# Mutating an antibody Fv against a Bacillota PPC domain-containing protein

The surface covered by this antibody Fv ran from a helix bearing two glutamates, across hydrophobic side chains, to strands and loops carrying lysines, an arginine and a tyrosine. It belonged to a PPC domain-containing protein from Bacillota, of which the sequence here may be a single domain.

Target: MANLYVKKMEGHSGRRLAFRLAYGCDLLEALQGIVEEADVLFGSINFLGAVQKARVGYYLQDEKRFITLDLDEPMEILSGLGNVSLKDGKPFVHAHVTFLDRTGTIRGGHLLPGTIVFAGEVFIEELELPAPPERVDDPVTGLSLWE

Starting Fv: VH: QVQLVQSGAEVKKPGSSVKVSCKASGYTASSYMMHWVRQAPGQGLEWIGYIWPLYDWIEYNQKFKDKATITADESTNTAYMELSSLRSEDTAVYYCARWAPDDDYWGQGTLVTVSS VL: DIQMTQSPSTLSASVGDRVTITCSASSSIFDIHWYQQKPGKAPKLLIYTTTNLQSGVPARFSGSGSGTEFTLTISSLQPDDFATYYCHQDFSSIWTFGQGTKVEVK

Predicted starting complex, target first:
């Protein structure tokens, strides 16, 4: 089964952290500040709440670039899923979000700057590794992925 | 302590360019958004854009998209803003700023004067 | 694009006066911030998230409002308070400032 994954990592559970986000903050900036302050090197992130507005990305796989989608309305955060890992020696947040708009339509994408919190509740679960991975450019996908 | 120190005042002729620097100390500048704001003589504050190097993200006010180029150098903890094709209307004090809801830091400002 | 309009543009007042500055947004927003600027200086944050005083800001300053209407109040004006005041929002993906309110000696 050599081709099931590119990288396998095994470690131990570290800290379990919980945060209530500040009203009106940028969601990605807040998550980044949290992981940097707490010095989280590798872990999972989940959150829920509501946003005042959002900006998300969609990756055009054939062009290897993101396009930006502006969702300029209040929405529920039905799920926030992400991870923290090292990029250039610093904690880096990668997150995807799903939203519910006022009409009941589901929207979402890759979390970008410009998503403004109304309410946010966050859990972070560390994975303690002997050698936490670094994100590096992957020429196959054009994305920055774990090495 | 957090500090933002900008390069000195510049006097330029129309049609030339200028590059203003903003050196951060007391924190890792690449982890946070760095904003640029200008203020023409006797006028209010006008946002130019920001850079967030950790995420390779740059945002411009549409008014300045063809005028300003914002960059950063992680090795020197310094952000830059270059203005091209200078005109007399570009005469202003230019500020860099790092802002958070309960914490703000502004550079001292860089006066750019464009005159013939 | 959210536009911020301050009122008044200029205000003449005396030491001890109660001063009120209004900031109106072109569409509903949740919060704004207030800055003080003196000649030749960078802006200084006074109030963040509508009501919270920045560290070191005197208690005579207060903020209020919601939706499209926000207010900065100085309960008893002091000599150090003659300056220009700006409202600021970062709700959209861009920063927007009000045009400023100059508070000057009557």
């Amino acid at each position: 089964m050599a081709n099931l994954y590119v990288k396998k990592m095994e470690g131990h559970s570290g800290r379990r952290l919980a945060f209530r986000l500040a009203y009106g903050c940028d969601l990605l900036e807040a998550l980044q500040g949290i992981v940097e302050e707490a010095d989280v090197l590798f872990g999972s992130i989940n959150f829920l709440g509501a946003v005042q507005k959002a900006r998300v990305g969609y990756y055009l796989q054939d062009e290897k670039r993101f396009i930006t989608l502006d969702l300029d309305e209040p929405m529920e955060i039905l799920s926030g899923l992400g991870n923290v890992s090292l990029k250039d020696g610093k904690p880096f947040v990668h997150a995807h979000v799903t939203f519910l708009d006022r009409t009941g339509t589901i929207r979402g994408g890759h979390l970008l700057p410009g998503t403004i919190v109304f309410a946010g509740e966050v859990f972070i679960e560390e994975l303690e590794l002997p050698a936490p991975p670094e994100r590096v450019d992957d020429p196959v996908t054009g994305l920055s992925l774990w090495e | 302590q957090v500090q933002l120190v900008q390069s000195g005042a510049e006097v330029k002729k129309p049609g030339s360019s200028v590059k203003v620097s903003c050196k951060a100390s007391g924190y890792t500048a690449s982890s946070y958004m760095m904003h640029w704001v200008r203020q023409a003589p006797g006028q209010g504050l006008e946002w130019i854009g920001y850079i967030w190097p950790l995420y390779d993200w740059i945002e411009y006010n549409q008014k300045f998209k063809d005028k300003a180029t914002i960059t950063a150098d992680e090795s020197t903890n310094t952000a830059y803003m270059e203005l091209s094709s200078l005109r007399s209307e570009d005469t202003a004090v230019y500020y860099c700023a790092r802002w958070a809801p309960d914490d703000d830091y502004w550079g001292q400002g860089t006066l750019v004067t464009v005159s013939s | 694009d959210i536009q911020m309009t301050q009122s008044p543009s200029t205000l003449s007042a005396s030491v001890g006066d109660r001063v009120t500055i209004t900031c109106s947004a072109s569409s509903s927003i949740f919060d704004i911030h207030w800055y003080q600027q003196k000649p030749g200086k960078a802006p200084k944050l006074l109030i963040y998230t509508t009501t919270n005083l920045q560290s070191g800001v005197p208690a005579r300053f207060s903020g209020s409002g919601s939706g499209t209407e926000f207010t900065l109040t100085i309960s008893s004006l002091q000599p150090d308070d003659f300056a220009t005041y700006y409202c600021h929002q970062d709700f959209s993906s861009i920063w927007t400032f009000g045009q400023g309110t100059k508070v000057e000696v009557k």

Every structure here was modelled, and every binding outcome was a prediction from those models, not a measurement. Binder residues are marked HC (heavy chain) or LC (light chain), and unmarked residues belong to the target. Numbering runs sequentially along each chain. Each mutant was made from, and compared with, the parent sequence, meaning the best design up to that point.

## 1. HC S30G + HC L54K

In predicted binding, the HC S30G + HC L54K mutant was severely impaired. HC S30 in CDR-H1 had hydrogen-bonded to K90, while HC L54 in CDR-H2 had rested against Q32 and F92, its backbone bonded to K87. The mutant could not be placed reliably. A new lysine near K87 and K90 may have been repelled, but the two mutations were not separated.

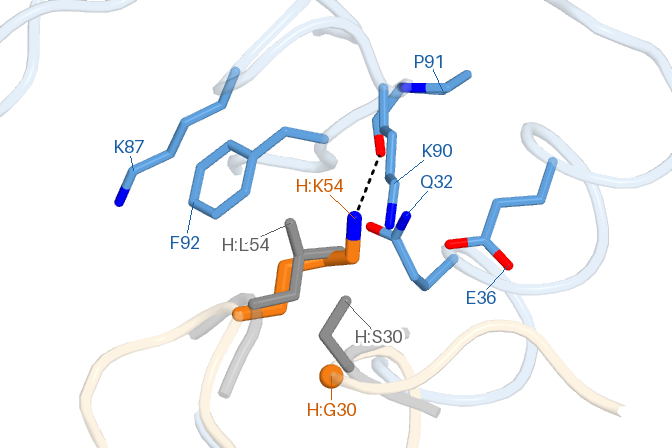
HC L54K and HC S30G near Q32, K87, K90 and F92, with old side chains gray, new ones orange and target residues blue. Each close-up shows one of several predicted models, with close polar atoms joined by dashes; the text counts only contacts that most of the models share.

## 2. HC M33N

With HC M33N included, the binder was predicted to track the parent sequence closely. The CDR-H1 methionine had only grazed D26, E29 and P113. Asparagine hydrogen-bonded to E29, and LC F91 gained a backbone bond to K53. However, HC S30 and HC E74 lost their bonds to K90, and LC F30 left Y23. Gains and losses seemed to cancel, and methionine stayed.

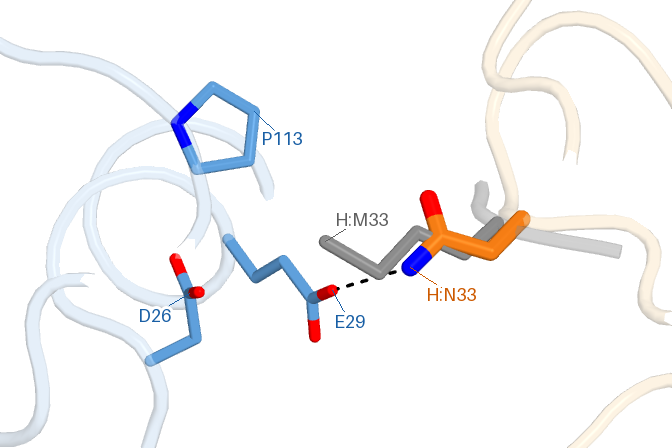
HC M33N beside target D26, E29 and P113.

## 3. LC F30Y

Given LC F30Y, the mutant was expected to fall far short of the parent sequence in binding. The CDR-L1 phenylalanine had lain against Y23, Q52 and F118, and with tyrosine no trustworthy arrangement emerged. Perhaps the added hydroxyl found neither room nor a hydrogen-bonding partner.

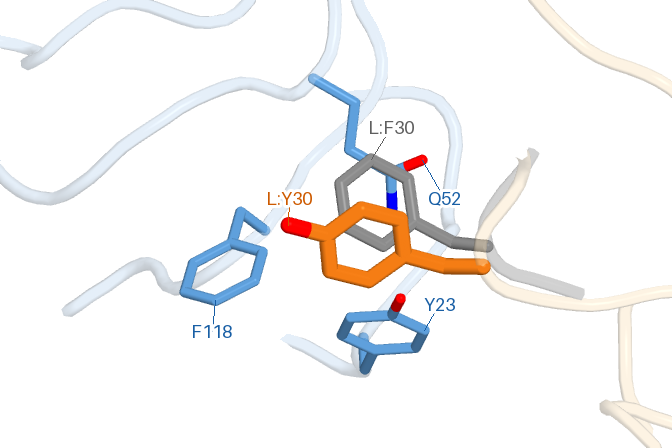
LC F30Y laid onto the parent's pose, with target Y23, Q52 and F118.

## 4. HC S30K + HC S31Y

The thing to know about HC S30K + HC S31Y was that it greatly weakened the modelled interaction. These CDR-H1 serines had hydrogen-bonded to K90 and E36, respectively. The mutant's placement was uncertain, but either lysine facing K90 or a bulky ring beside E36 could have been responsible.

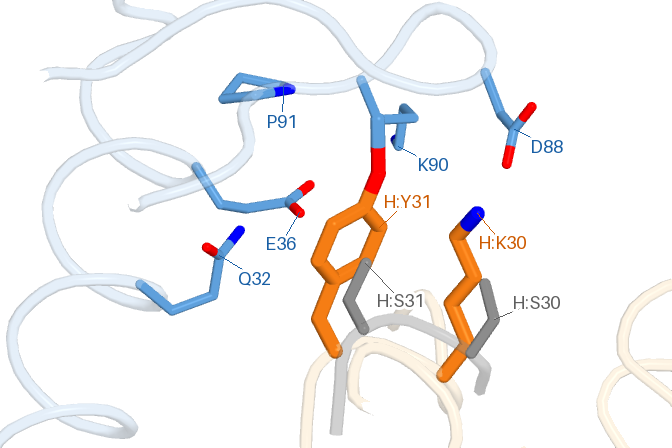
HC S30K and HC S31Y with target Q32, E36, D88 and K90.

## 5. HC Y55R + LC F91L

Binding-wise, HC Y55R + LC F91L was predicted to be impaired. HC Y55 in CDR-H2 had nestled among L28, Q32 and F92, hydrogen-bonding to Q32 and the V93 backbone. LC F91 in CDR-L3 had leaned on Q52 and K53. With both rings gone and no dependable model of the complex, the cost could not be assigned to either.

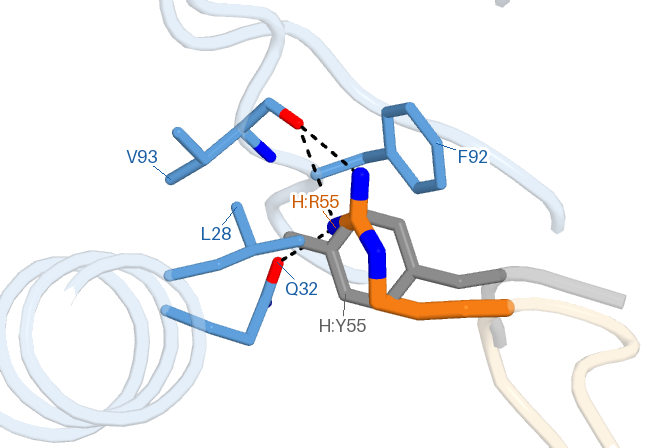
HC Y55R among target L28, Q32, F92 and V93.

## 6. HC Y55I

Carrying HC Y55I, the binder was expected to underperform the parent sequence by a wide margin. No convincing pose was found. Isoleucine is hydrophobic but lacks tyrosine's reach and hydroxyl, which suggested that this site needed the bonds to Q32 and V93, or the flat ring, beyond mere greasiness.

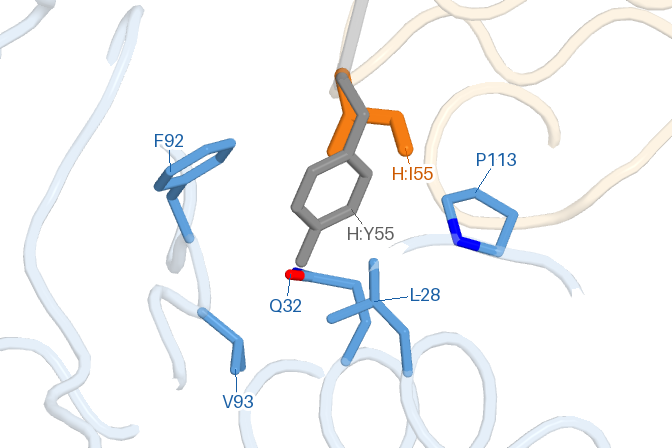
HC Y55I with target L28, Q32, F92, V93 and P113.

## 7. HC A100M + LC S93T

Given HC A100M + LC S93T, the mutant was expected to surpass the parent sequence in binding, and both mutations were carried forward. HC A100 in CDR-H3 had made no consistent contact, whereas the longer methionine reached E29. In CDR-L3, LC S93 had hydrogen-bonded to R55, which threonine merely brushed.

Elsewhere, HC M33 settled against P113, HC W57 met T68, HC L54 shifted its packing from Q32 to K87, and LC F30 left Y23. The added packing plausibly outweighed the losses, though neither mutation was tested alone.

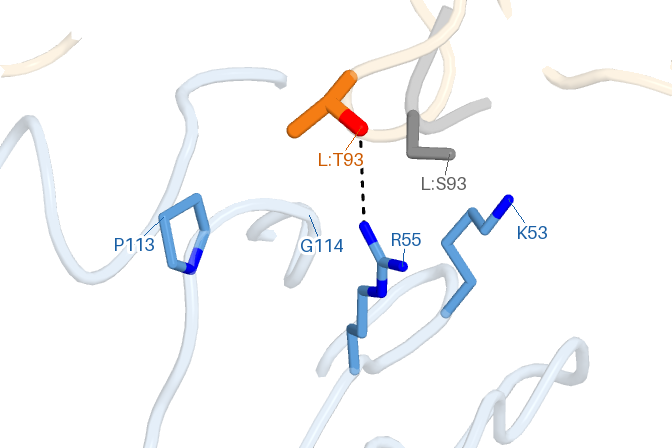
LC S93T near target K53, R55, P113 and G114.

## 8. HC Y55S

HC Y55S sharply weakened the predicted interaction, and the complex could not be modelled with confidence. Serine kept a hydroxyl, but was presumably too short to deliver it to the V93 backbone or to fill the space between L28 and F92.

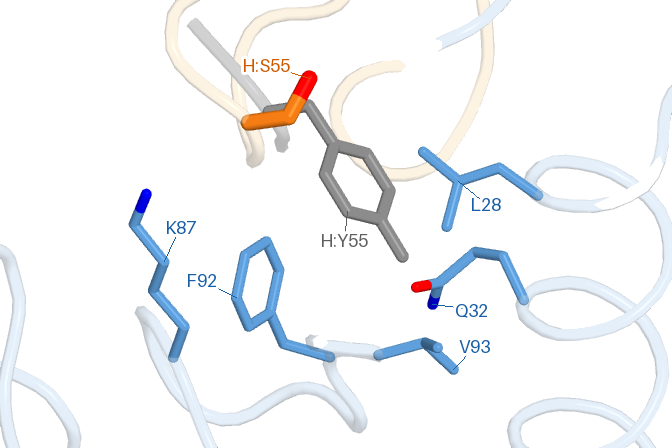
HC Y55S beside target L28, Q32, F92 and V93.

## 9. LC F30I

Computed binding was impaired in the LC F30I mutant. In this parent, the phenylalanine lay against Q52 and P74. Isoleucine kept Q52 but exchanged P74 for Y23. Meanwhile, Y23 lost its hydrogen bond with LC D31 and its packing with LC T49, and HC M33 came away from P113. The branched side chain may have disturbed its neighbours' fit around Y23.

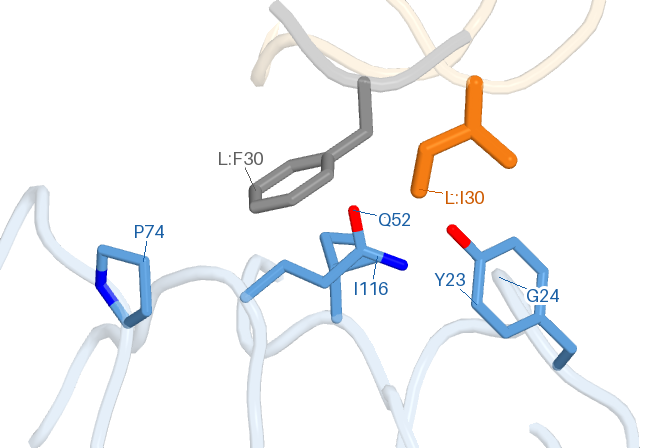
LC F30I with target Y23, Q52 and P74.

## 10. HC Y55K + LC F91L

With HC Y55K + LC F91L in place, the binder was predicted to trail the parent sequence badly. Lysine mimicked tyrosine surprisingly well, touching L28 and F92 and bonding to Q32 and the V93 backbone, although it no longer packed against Q32. LC L91 kept K53 but lost Q52, and HC L54 lost its packing with K87.

These modest changes did not fully explain so large a drop. Burying a charge beside hydrophobic residues may have contributed, as may losing the light-chain ring.

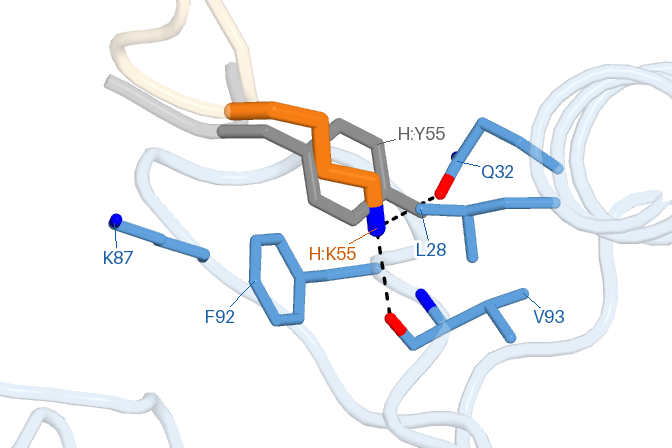
HC Y55K among target L28, Q32, K87, F92 and V93.

## 11. HC L54W

Given HC L54W, binding was expected to fall well below that of the parent sequence. Leucine had fitted against K87 and F92, with its backbone hydrogen-bonded to K87. The mutant had no reliable pose, possibly because the indole was too large for that space and displaced CDR-H2.

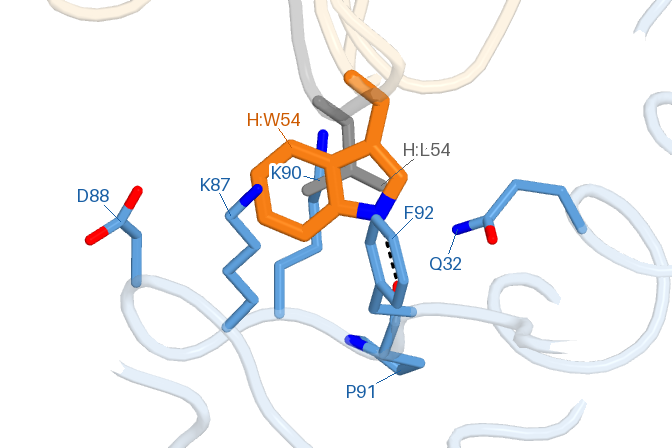
HC L54W near target K87, K90, P91 and F92.

## 12. HC Y32R

The main point about HC Y32R was that it greatly strengthened the predicted interaction, so it joined the parent sequence. The CDR-H1 tyrosine had only skimmed E36 on the target helix. Arginine formed a salt bridge with it, and no other contacts changed. A long, positive side chain evidently suited this acidic spot.

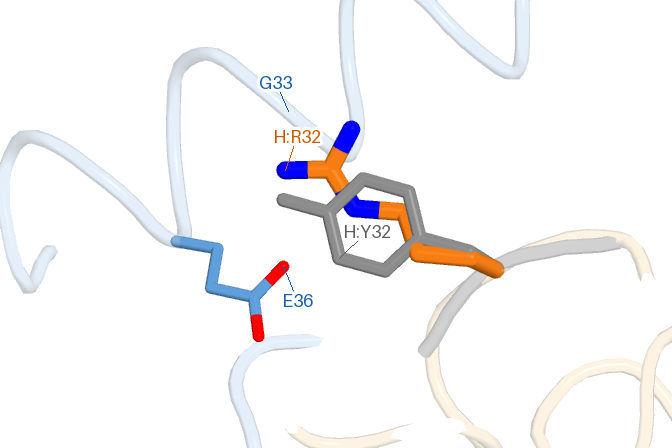
HC Y32R beside target G33 and E36.

## 13. HC L54N + LC T49I

As for binding, the HC L54N + LC T49I mutant was modelled as heavily impaired. Asparagine gave up leucine's packing against K87 and F92 and the backbone bond to K87, leaving only glancing contacts. HC M33 also lost its packing with E29. In CDR-L2, isoleucine touched Y23 as threonine had. The contacts pointed toward HC L54N as the costlier mutation, although it was not isolated.

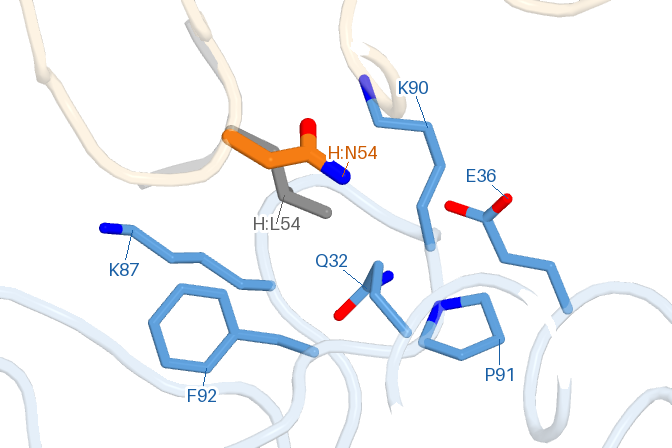
HC L54N with target Q32, K87, K90 and F92.

## 14. HC P101L

With HC P101L included, the binder was predicted to outbind the parent sequence, and the mutation was kept. The CDR-H3 proline had scarcely reached G24 and C25, whereas leucine packed against C25. Its longer nonpolar side chain probably closed a gap beside this target loop.

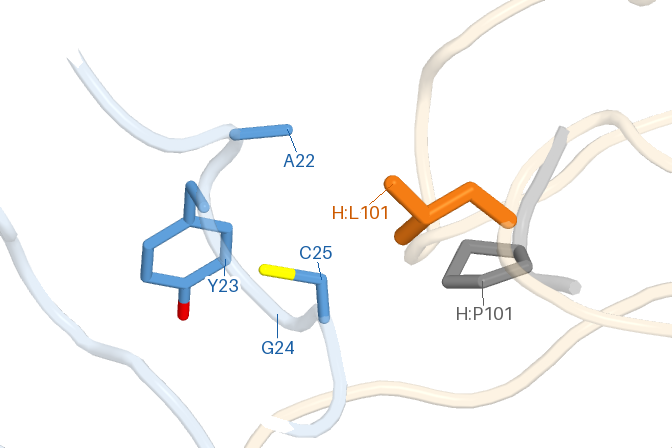
HC P101L along target A22, Y23, G24 and C25.

## 15. LC F30I

Given LC F30I on the updated background, the mutant was again expected to bind less well than the parent sequence. Isoleucine once more traded P74 for Y23 while keeping Q52. This time LC D31 lost its packing with Y23, and LC F91 with Q52. The repeat suggested that phenylalanine's shape helped to seat the surrounding light-chain residues.

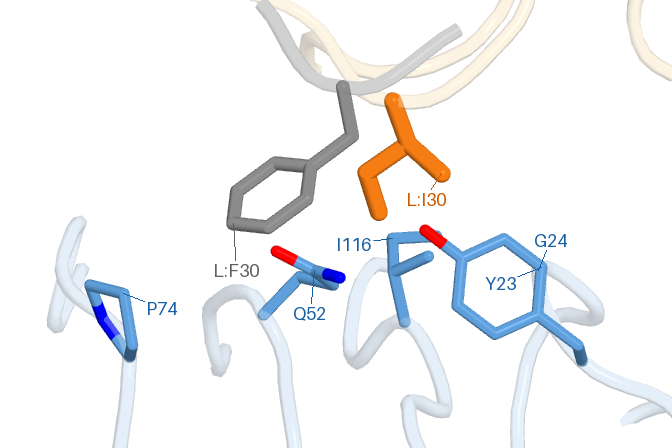
LC F30I near target Y23, G24, Q52, P74 and I116.

## 16. HC L101Y

HC L101Y left the modelled interaction essentially alone, and leucine was retained. Tyrosine kept the contact with C25 and extended to A22. Reaching C25 appeared to be what mattered, with the extra bulk tolerated but unrewarded.

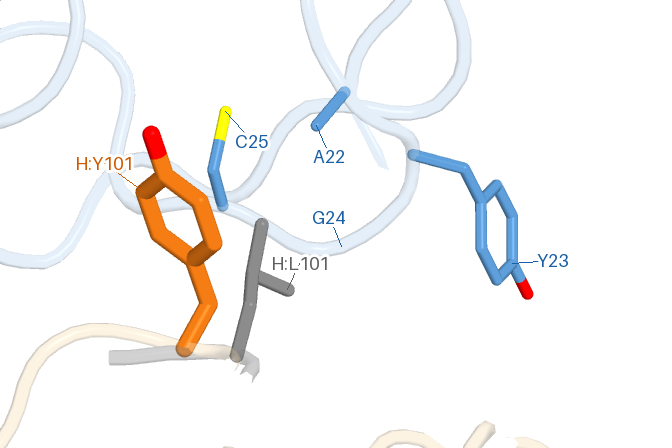
HC L101Y beside target A22, Y23, G24 and C25.

## 17. HC L54K + LC T93D

Predicted binding was severely impaired in the HC L54K + LC T93D mutant. HC L54 had been wedged against K87, K90 and F92, while LC T93 had lightly touched K53, R55 and D70. No credible pose remained to inspect. As in the first mutant, a lysine among target lysines was a reasonable suspect, but the aspartate could also have contributed.

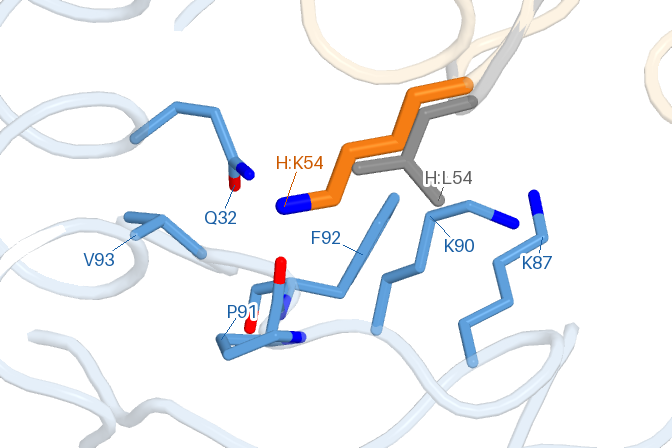
HC L54K laid onto the parent's pose, with target K87, K90 and F92.

## What this target wants from a binder

The best design carried HC Y32R + HC A100M + HC P101L + LC S93T. Its interface was modelled with confidence, and it was predicted to bind far better than the starting Fv.

Final Fv: VH: QVQLVQSGAEVKKPGSSVKVSCKASGYTASSRMMHWVRQAPGQGLEWIGYIWPLYDWIEYNQKFKDKATITADESTNTAYMELSSLRSEDTAVYYCARWMLDDDYWGQGTLVTVSS VL: DIQMTQSPSTLSASVGDRVTITCSASSSIFDIHWYQQKPGKAPKLLIYTTTNLQSGVPARFSGSGSGTEFTLTISSLQPDDFATYYCHQDFSTIWTFGQGTKVEVK

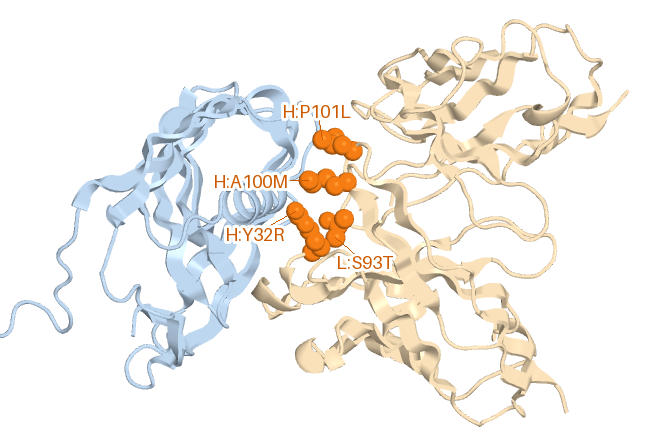
The whole final complex, with the target pale blue, the binder pale orange and side chains that differ from the start as orange spheres.

The predictions favored leaving the CDR-H2 core intact. HC Y55 combined a ring against L28 and F92 with hydrogen bonds to Q32 and V93, and neither isoleucine nor serine could replace it. HC L54 supplied a medium-sized hydrophobic side chain against K87, K90 and F92. Around them, HC W52 and HC W57 packed against P113, while HC D56, HC E59 and HC E74 paired with K87, R55 and K90, respectively, though none of these was mutated. On the light chain, phenylalanine was preferred at LC position 30, against Q52 and P74.

The predicted gains came where side chains had hardly reached the target: arginine at HC position 32 for E36, and leucine, or about equally tyrosine, at HC position 101 for C25. HC M100 against E29 was also favored, but only tested alongside LC T93.

The models argued against tryptophan at HC position 54 and tyrosine or isoleucine at LC position 30. On the less direct evidence of paired mutations, they also disfavored positive charge at HC positions 54 and 55, asparagine at HC position 54, leucine in place of LC F91, and giving up the small hydrogen-bonding side chains of HC S30 and HC S31.